Engineer: What surface of the target does the binder cover?

Analyst: The target is an N-acetyltransferase domain-containing protein. The binder covers a proline-containing stretch of strand and loop, the charged side chains of neighbouring strands, and the start of a helix. All structures and outcomes here are computed, not measured.

Engineer: The target sequence is: MRFRAGHGGDVDALWALRTRCVRELCSSHYPPEAIAPWAASPPPAHYPELLAQGGCIVAEDASGRLLGYGVLDREGNEIDALFVDPDRGGQGIGQALMQRLLARADRARELVVSASLNAVPFYRRVGFVVEREERYPHPCGVALASVRMRRPW

The starting 67-residue minibinder is: MRRLVAEFEFDGEEYRVILDEDTGLFYVRAEGRSPFYFADLDEALDYLRKMEERGARIIINDLEELR

Here is the predicted structure of the unmutated complex.
Amino acid sequence: MRFRAGHGGDVDALWALRTRCVRELCSSHYPPEAIAPWAASPPPAHYPELLAQGGCIVAEDASGRLLGYGVLDREGNEIDALFVDPDRGGQGIGQALMQRLLARADRARELVVSASLNAVPFYRRVGFVVEREERYPHPCGVALASVRMRRPW
Amino acid sequence: MRRLVAEFEFDGEEYRVILDEDTGLFYVRAEGRSPFYFADLDEALDYLRKMEERGARIIINDLEELR
Repeated sequence: MRFRAGHGGDVDALWALRTRCVRELCSSHYPPEAIAPWAASPPPAHYPELLAQGGCIVAEDASGRLLGYGVLDREGNEIDALFVDPDRGGQGIGQALMQRLLARADRARELVVSASLNAVPFYRRVGFVVEREERYPHPCGVALASVRMRRPW
Repeated sequence: MRRLVAEFEFDGEEYRVILDEDTGLFYVRAEGRSPFYFADLDEALDYLRKMEERGARIIINDLEELR
């Protein structure tokens, strides 16, 4: 397993993995009427620029196959994304990605995330604490139940 | 230059829709959160309409004037 910086050329591959995770992993905690428009969302218009800020980490196997990725939004000091291939869960990929995102975070500010319900146990294991439950007005037009979390330093 | 073009309240939080006139992109954000960028005006209009249907309280809506 190797790690590299992501960039704008990765958008299609990373978004495809993100979409797979929404359909296969988030579906255990959300009704189909939320999953369908959420999974069908296109990448945000700013995604290439966000990936190029130096906060995107891509995990690959020895053959270059995508295993997962994470995105730190450095301007907001916020975890924007953390997605692991659904068939590769339980192999420490998410923790390894998180450690690399933490190394790039601004320790002078709080590190925060709005976690999908299925991801809350993972974020607790890597040091985040729950701040509040919320309903996020997702750009696809649905209100997604999520958990705002922060990570003490 | 950034121009406020809509504002709404949802689940106890205020959200602002901004037009970044330098890039031509619309985005939505709340304080302390990363922005979410739309592809174009039509996507932003559709979003605001859908959020109103889901109970958002519209405070400002100048988006229609930009068509």

Each round mutates the binder's parent sequence, meaning the best design so far. Is E53K neutral for predicted binding?

Analyst: Yes, about neutral, so the parent stays. Neither glutamate nor lysine at this position in the binder's first helix makes steady contact with the target. Binder Tyr37 stops packing against target Ala45, at no apparent cost.

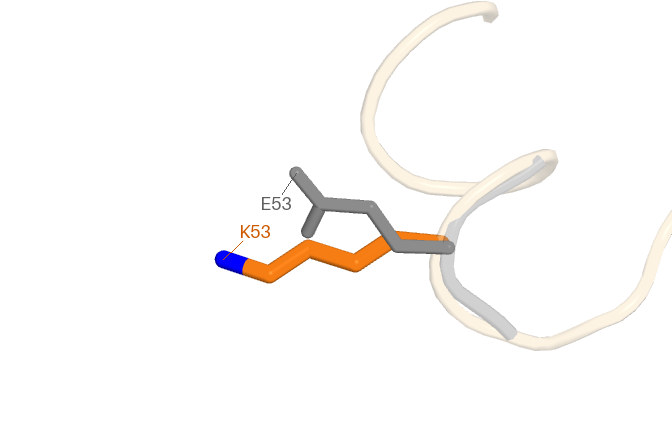
E53K, with no target residue near enough to draw; close-ups show the old side chain in gray, the new in orange and target residues in blue. Only one of the repeated predictions is pictured each time, with dashes for its possible hydrogen bonds; the description keeps to bonds found in a majority of the models.

Engineer: Say what R33S does to the interaction.

Analyst: It is predicted to loosen it greatly. The binder's loop residue Arg33 forms a salt bridge with target Glu134, hydrogen-bonds to Ser114 and lies against Arg148, despite the like charges of Arg132 and Arg148. The variant has no reliable docking position, plausibly because serine lacks both the reach and the charge.

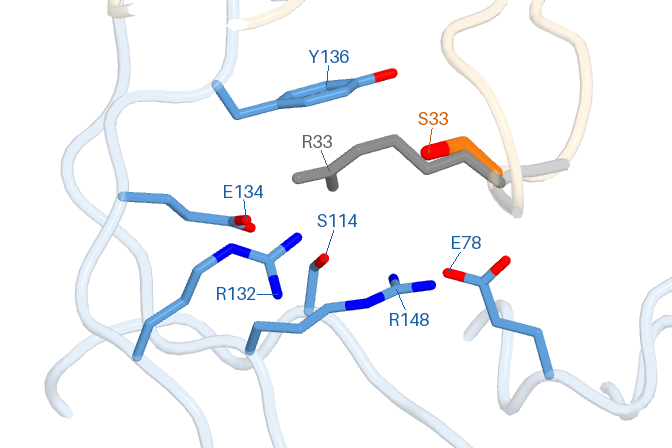
R33S laid onto the earlier pose, near target Ser114, Arg132, Glu134 and Arg148.

Engineer: Compare K50S with the parent sequence: which is expected to bind more tightly?

Analyst: The parent is. Lys50, in the binder's first helix, rests against target Gly141, and with serine the complex cannot be placed with confidence. Lysine's long carbon chain may cover a patch of backbone that serine cannot reach.

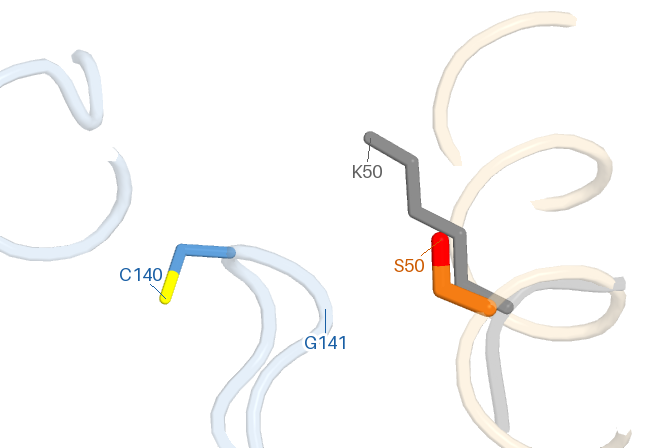
K50S beside target Cys140 and Gly141.

Engineer: Give me a call on A39L/K50H: keep, cut, or indifferent?

Analyst: Cut; predicted binding worsens sharply. In the parent, loop residue Ala39 only grazes target Ala45, while Lys50 meets target Gly141. The variant's placement is uncertain. Leucine might crowd the loop, or histidine might replace lysine poorly, but their effects cannot be separated.

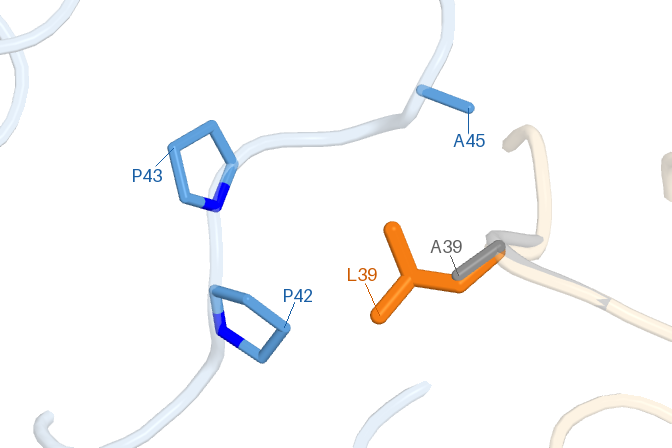
A39L laid onto the earlier pose, near target Pro42, Pro43 and Ala45.

Engineer: After Y27I, does the modelled binder hold on more or less avidly?

Analyst: Far more avidly, by prediction, and this becomes the parent sequence. The contacts do not readily explain it. Neither residue at this position in the binder's third strand steadily touches the target. Binder Tyr47 gains packing against target Gly141, but binder Phe36 loses target Pro44, and binder Tyr37 loses its backbone hydrogen bond and packing with target Ala45. Isoleucine suits strands and may adjust the binder's own fold, though that is conjecture.

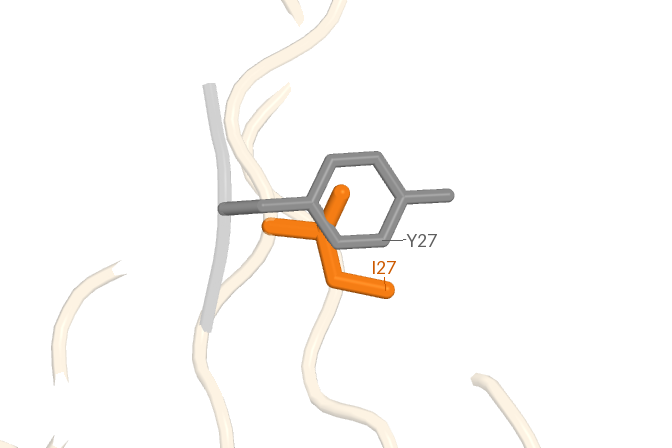
Y27I, with no target residue close enough to draw.

Engineer: Is F36Y a neutral change?

Analyst: No, it is predicted to be detrimental. Phe36, on the binder's fourth strand, now sits against target Tyr136 and Pro139. Tyrosine keeps both contacts and adds a hydrogen bond to the backbone of target Pro137. Stripping water from the hydroxyl may cost more than that bond returns.

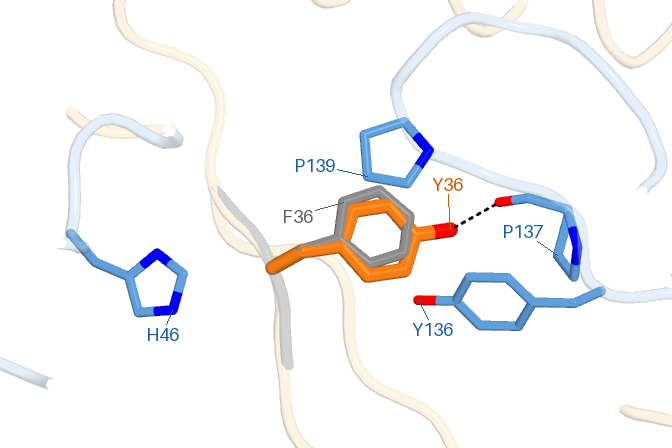
F36Y among target His46, Tyr136, Pro137 and Pro139.

Engineer: What does Y47R do to the interaction?

Analyst: It loosens the modelled interaction severely, leaving no dependable bound arrangement. Tyr47, in the binder's first helix, hydrogen-bonds to the backbone of target Pro137 and lies over Pro139 and Gly141. A flexible, charged arginine is probably a poor substitute for a flat ring on this uncharged patch.

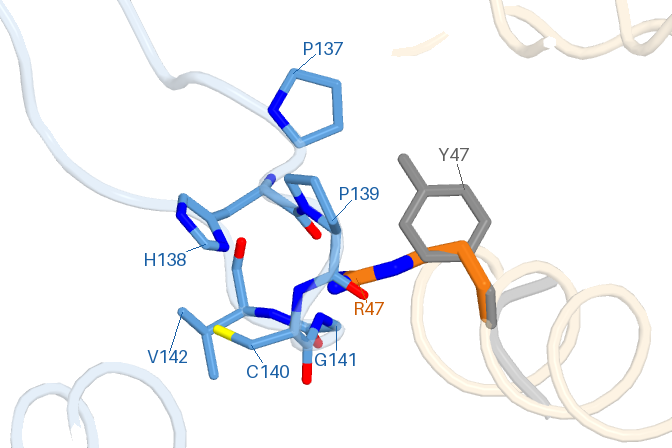
Y47R laid onto the earlier pose, beside target residues Pro137 through Val142.

Engineer: Between F38I and the parent sequence, which has the tighter predicted binding?

Analyst: The parent does. Phe38, on the binder's fourth strand, touches target Pro139, whereas isoleucine makes no lasting target contact. Aromatic rings stack well against proline, and the shorter, branched side chain seems to fall short of it.

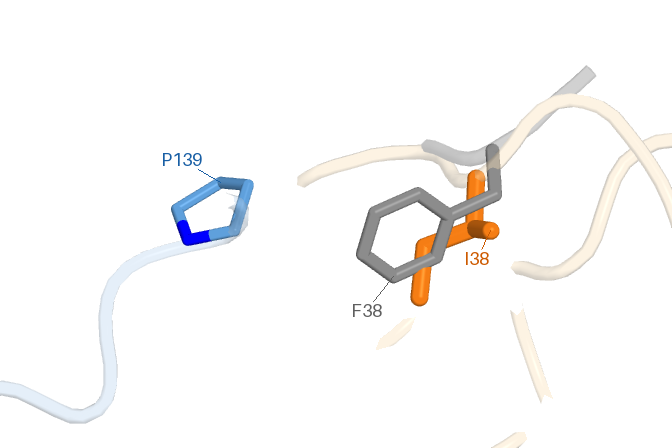
F38I beside target Pro139.

Engineer: Your call on Y15W/F36M: keep, cut, or indifferent?

Analyst: Cut; computed binding is much worse. On the binder's second strand, Trp15 keeps tyrosine's contact with target Pro137 and adds Tyr136. Binder Met36 keeps target Tyr136 and Pro139 and adds Pro137. Meanwhile, binder Tyr47 loses target Gly141. The added contacts may come with a poorer overall fit, but neither mutation can be blamed individually.

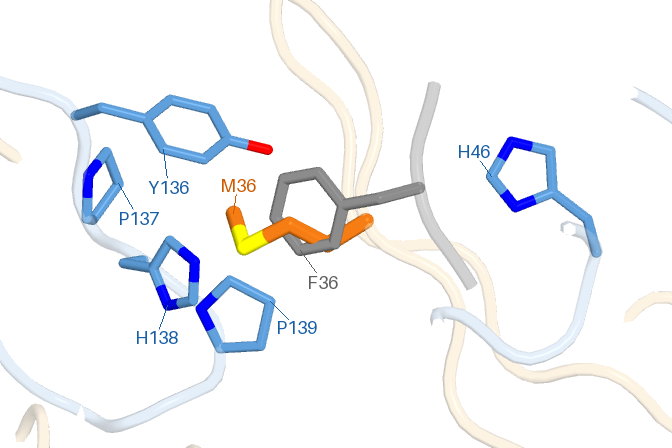
F36M near target His46 and Tyr136 through Pro139.

Engineer: With S34E, is binding expected to be more or less avid?

Analyst: Much less avid, the prediction suggests. The binder's loop residue Ser34 hydrogen-bonds to target Asp73 and Glu78, and its backbone also bonds to Glu78. The variant finds no convincing seat on the target, likely because glutamate brings bulk and negative charge between two acids.

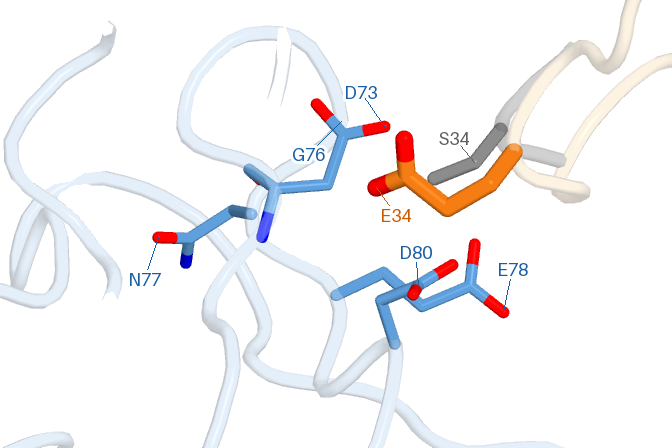
S34E laid onto the earlier pose, near target Asp73, Glu78 and Asp80.

Engineer: Is R33K neutral as far as binding goes?

Analyst: No, predicted binding suffers. Lysine in this binder loop retains the salt bridge to target Glu134 and packs against Arg148, but loses the hydrogen bond to Ser114. Taken with the serine result, this suggests that a long, positive side chain does part of the job and arginine's hydrogen-bonding head adds more.

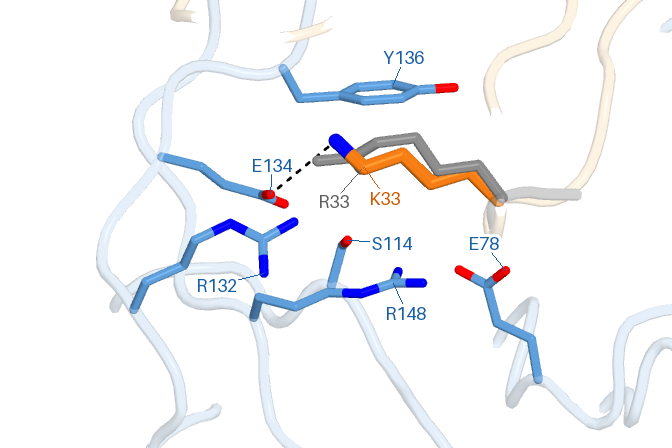
R33K among target Ser114, Arg132, Glu134 and Arg148.

Engineer: Tell me what F36I/Y47I does to the interaction.

Analyst: It greatly loosens the predicted interaction, and the binder's position becomes uncertain. The mutations remove two rings that meet target Pro139, along with the hydroxyl that bonds to the backbone of target Pro137. Either mutation could be responsible, or both.

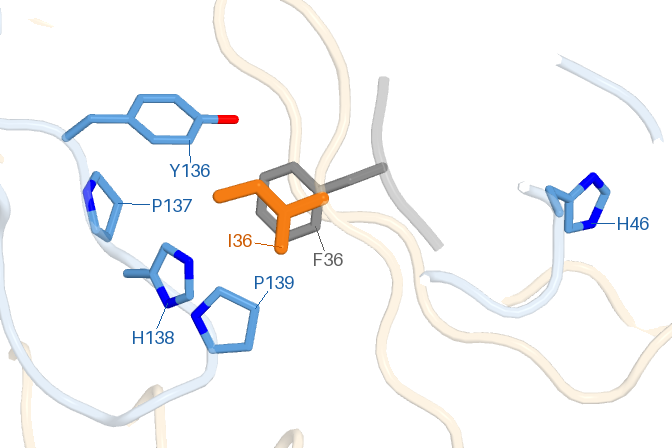
F36I near target His46, Tyr136, Pro137 and Pro139.

Engineer: Set F36L against the parent sequence: which is modelled to bind more tightly?

Analyst: The parent, by a wide margin. Binder Phe36 lies against target Tyr136 and Pro139, while leucine yields no trustworthy complex. Hydrophobicity alone seems insufficient. Since tyrosine also falls behind, though by less, the site appears to prefer a plain aromatic ring.

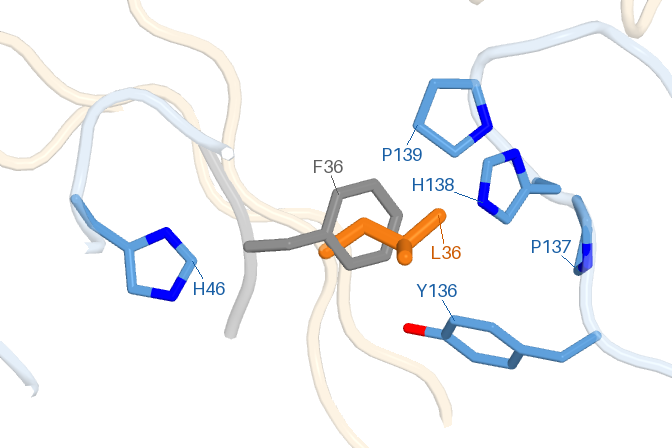
F36L beside target His46 and Tyr136 through Pro139.

Engineer: Keep, cut, or indifferent on R54H?

Analyst: Keep; predicted binding improves, and it joins Y27I in the parent sequence. In the binder's first helix, His54 preserves arginine's hydrogen bond to the backbone of target Gly141 and its contact with Val142, while trading packing against Gly141 for Ala143. Binder Tyr47 also gains packing against target Pro137. The compact ring may let the helix settle more snugly.

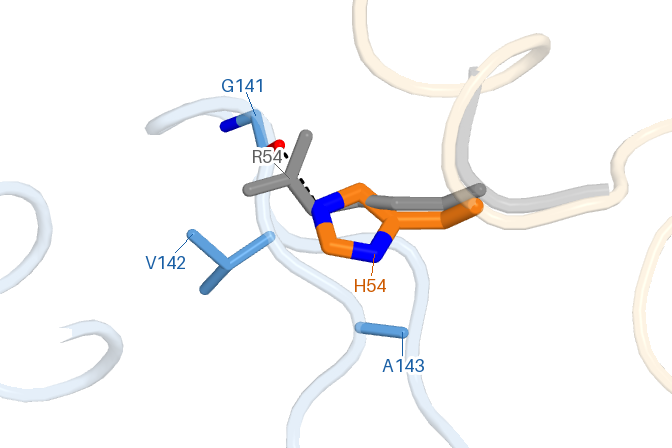
R54H beside target Gly141, Val142 and Ala143.

Engineer: After P35S, is modelled binding more or less avid?

Analyst: Apparently neither; the prediction is about level, so the parent stays. The binder's loop residue Pro35 only brushes target His46 and Asp73. Serine does likewise and also brushes Glu75. Such light contacts probably contribute little either way.

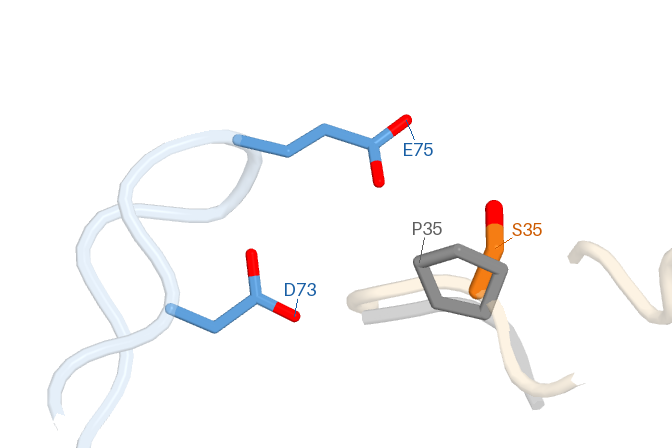
P35S near target Asp73 and Glu75.

Engineer: Is L25Y/I60L a neutral change?

Analyst: No, it is predicted to be beneficial, and both mutations are kept. Leu25, on the binder's third strand, scarcely reaches target Ala45, whereas tyrosine packs against Ala45 and His46 and hydrogen-bonds to Glu49. Binder position 60, on the fifth strand, has no steady target contact before or after. Tyrosine offers the visible explanation, but its effect is not isolated.

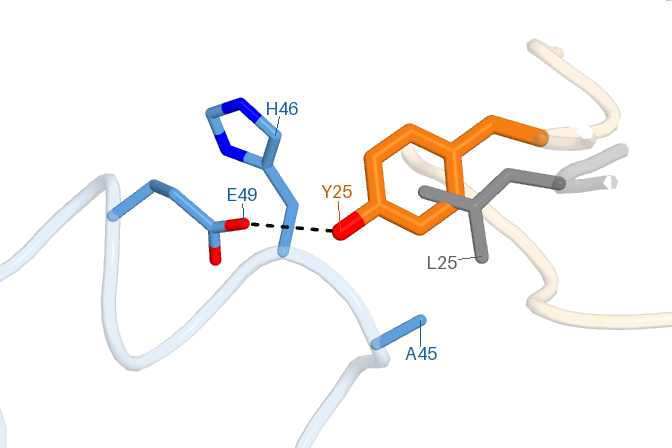
L25Y beside target Ala45, His46 and Glu49.

Engineer: Which design is best overall?

Analyst: The one carrying L25Y/Y27I/R54H/I60L. It is predicted to bind far better than the start, with a confidently modelled interface. Its sequence is: MRRLVAEFEFDGEEYRVILDEDTGYFIVRAEGRSPFYFADLDEALDYLRKMEEHGARIILNDLEELR

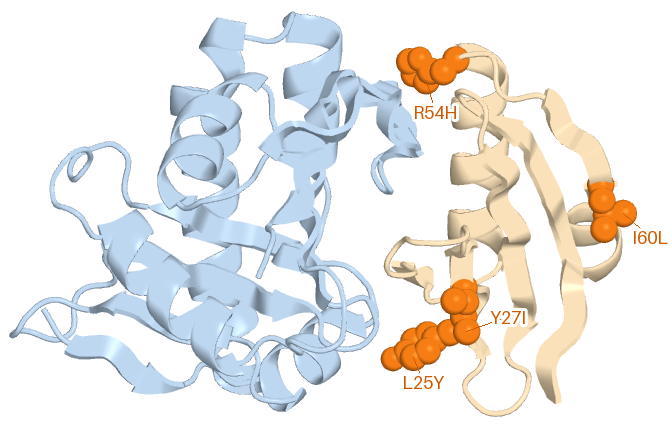
The final complex, with the target in pale blue, the binder in pale orange and the L25Y/Y27I/R54H/I60L side chains as orange spheres.

Engineer: So what does this target want from a binder?

Analyst: The predictions favor aromatic rings around target Pro137 and Pro139: phenylalanine at binder positions 36 and 38, and tyrosine at 47 to bond with the target backbone. Along target Gly141 to Ala143, they favor the binder's long Lys50 and compact His54. In the binder's loop, they favor Arg33 facing target Glu134 and Ser114, and the small hydrogen-bond donor Ser34 facing target Asp73 and Glu78.

They also favor binder Ile27, which has no steady target contact, and the pair Tyr25 and Leu60, with the tyrosine reaching the target's helix. Binder Phe10, Asp11, Glu13 and Met51 contact the target too, but no round tests them.

They disfavor an acid at binder position 34, shorter replacements at 33 or 50, and non-aromatic side chains at 36, 38 or 47. Extra contacts alone are a poor guide, since F36Y and Y15W/F36M both add some and both weaken predicted binding.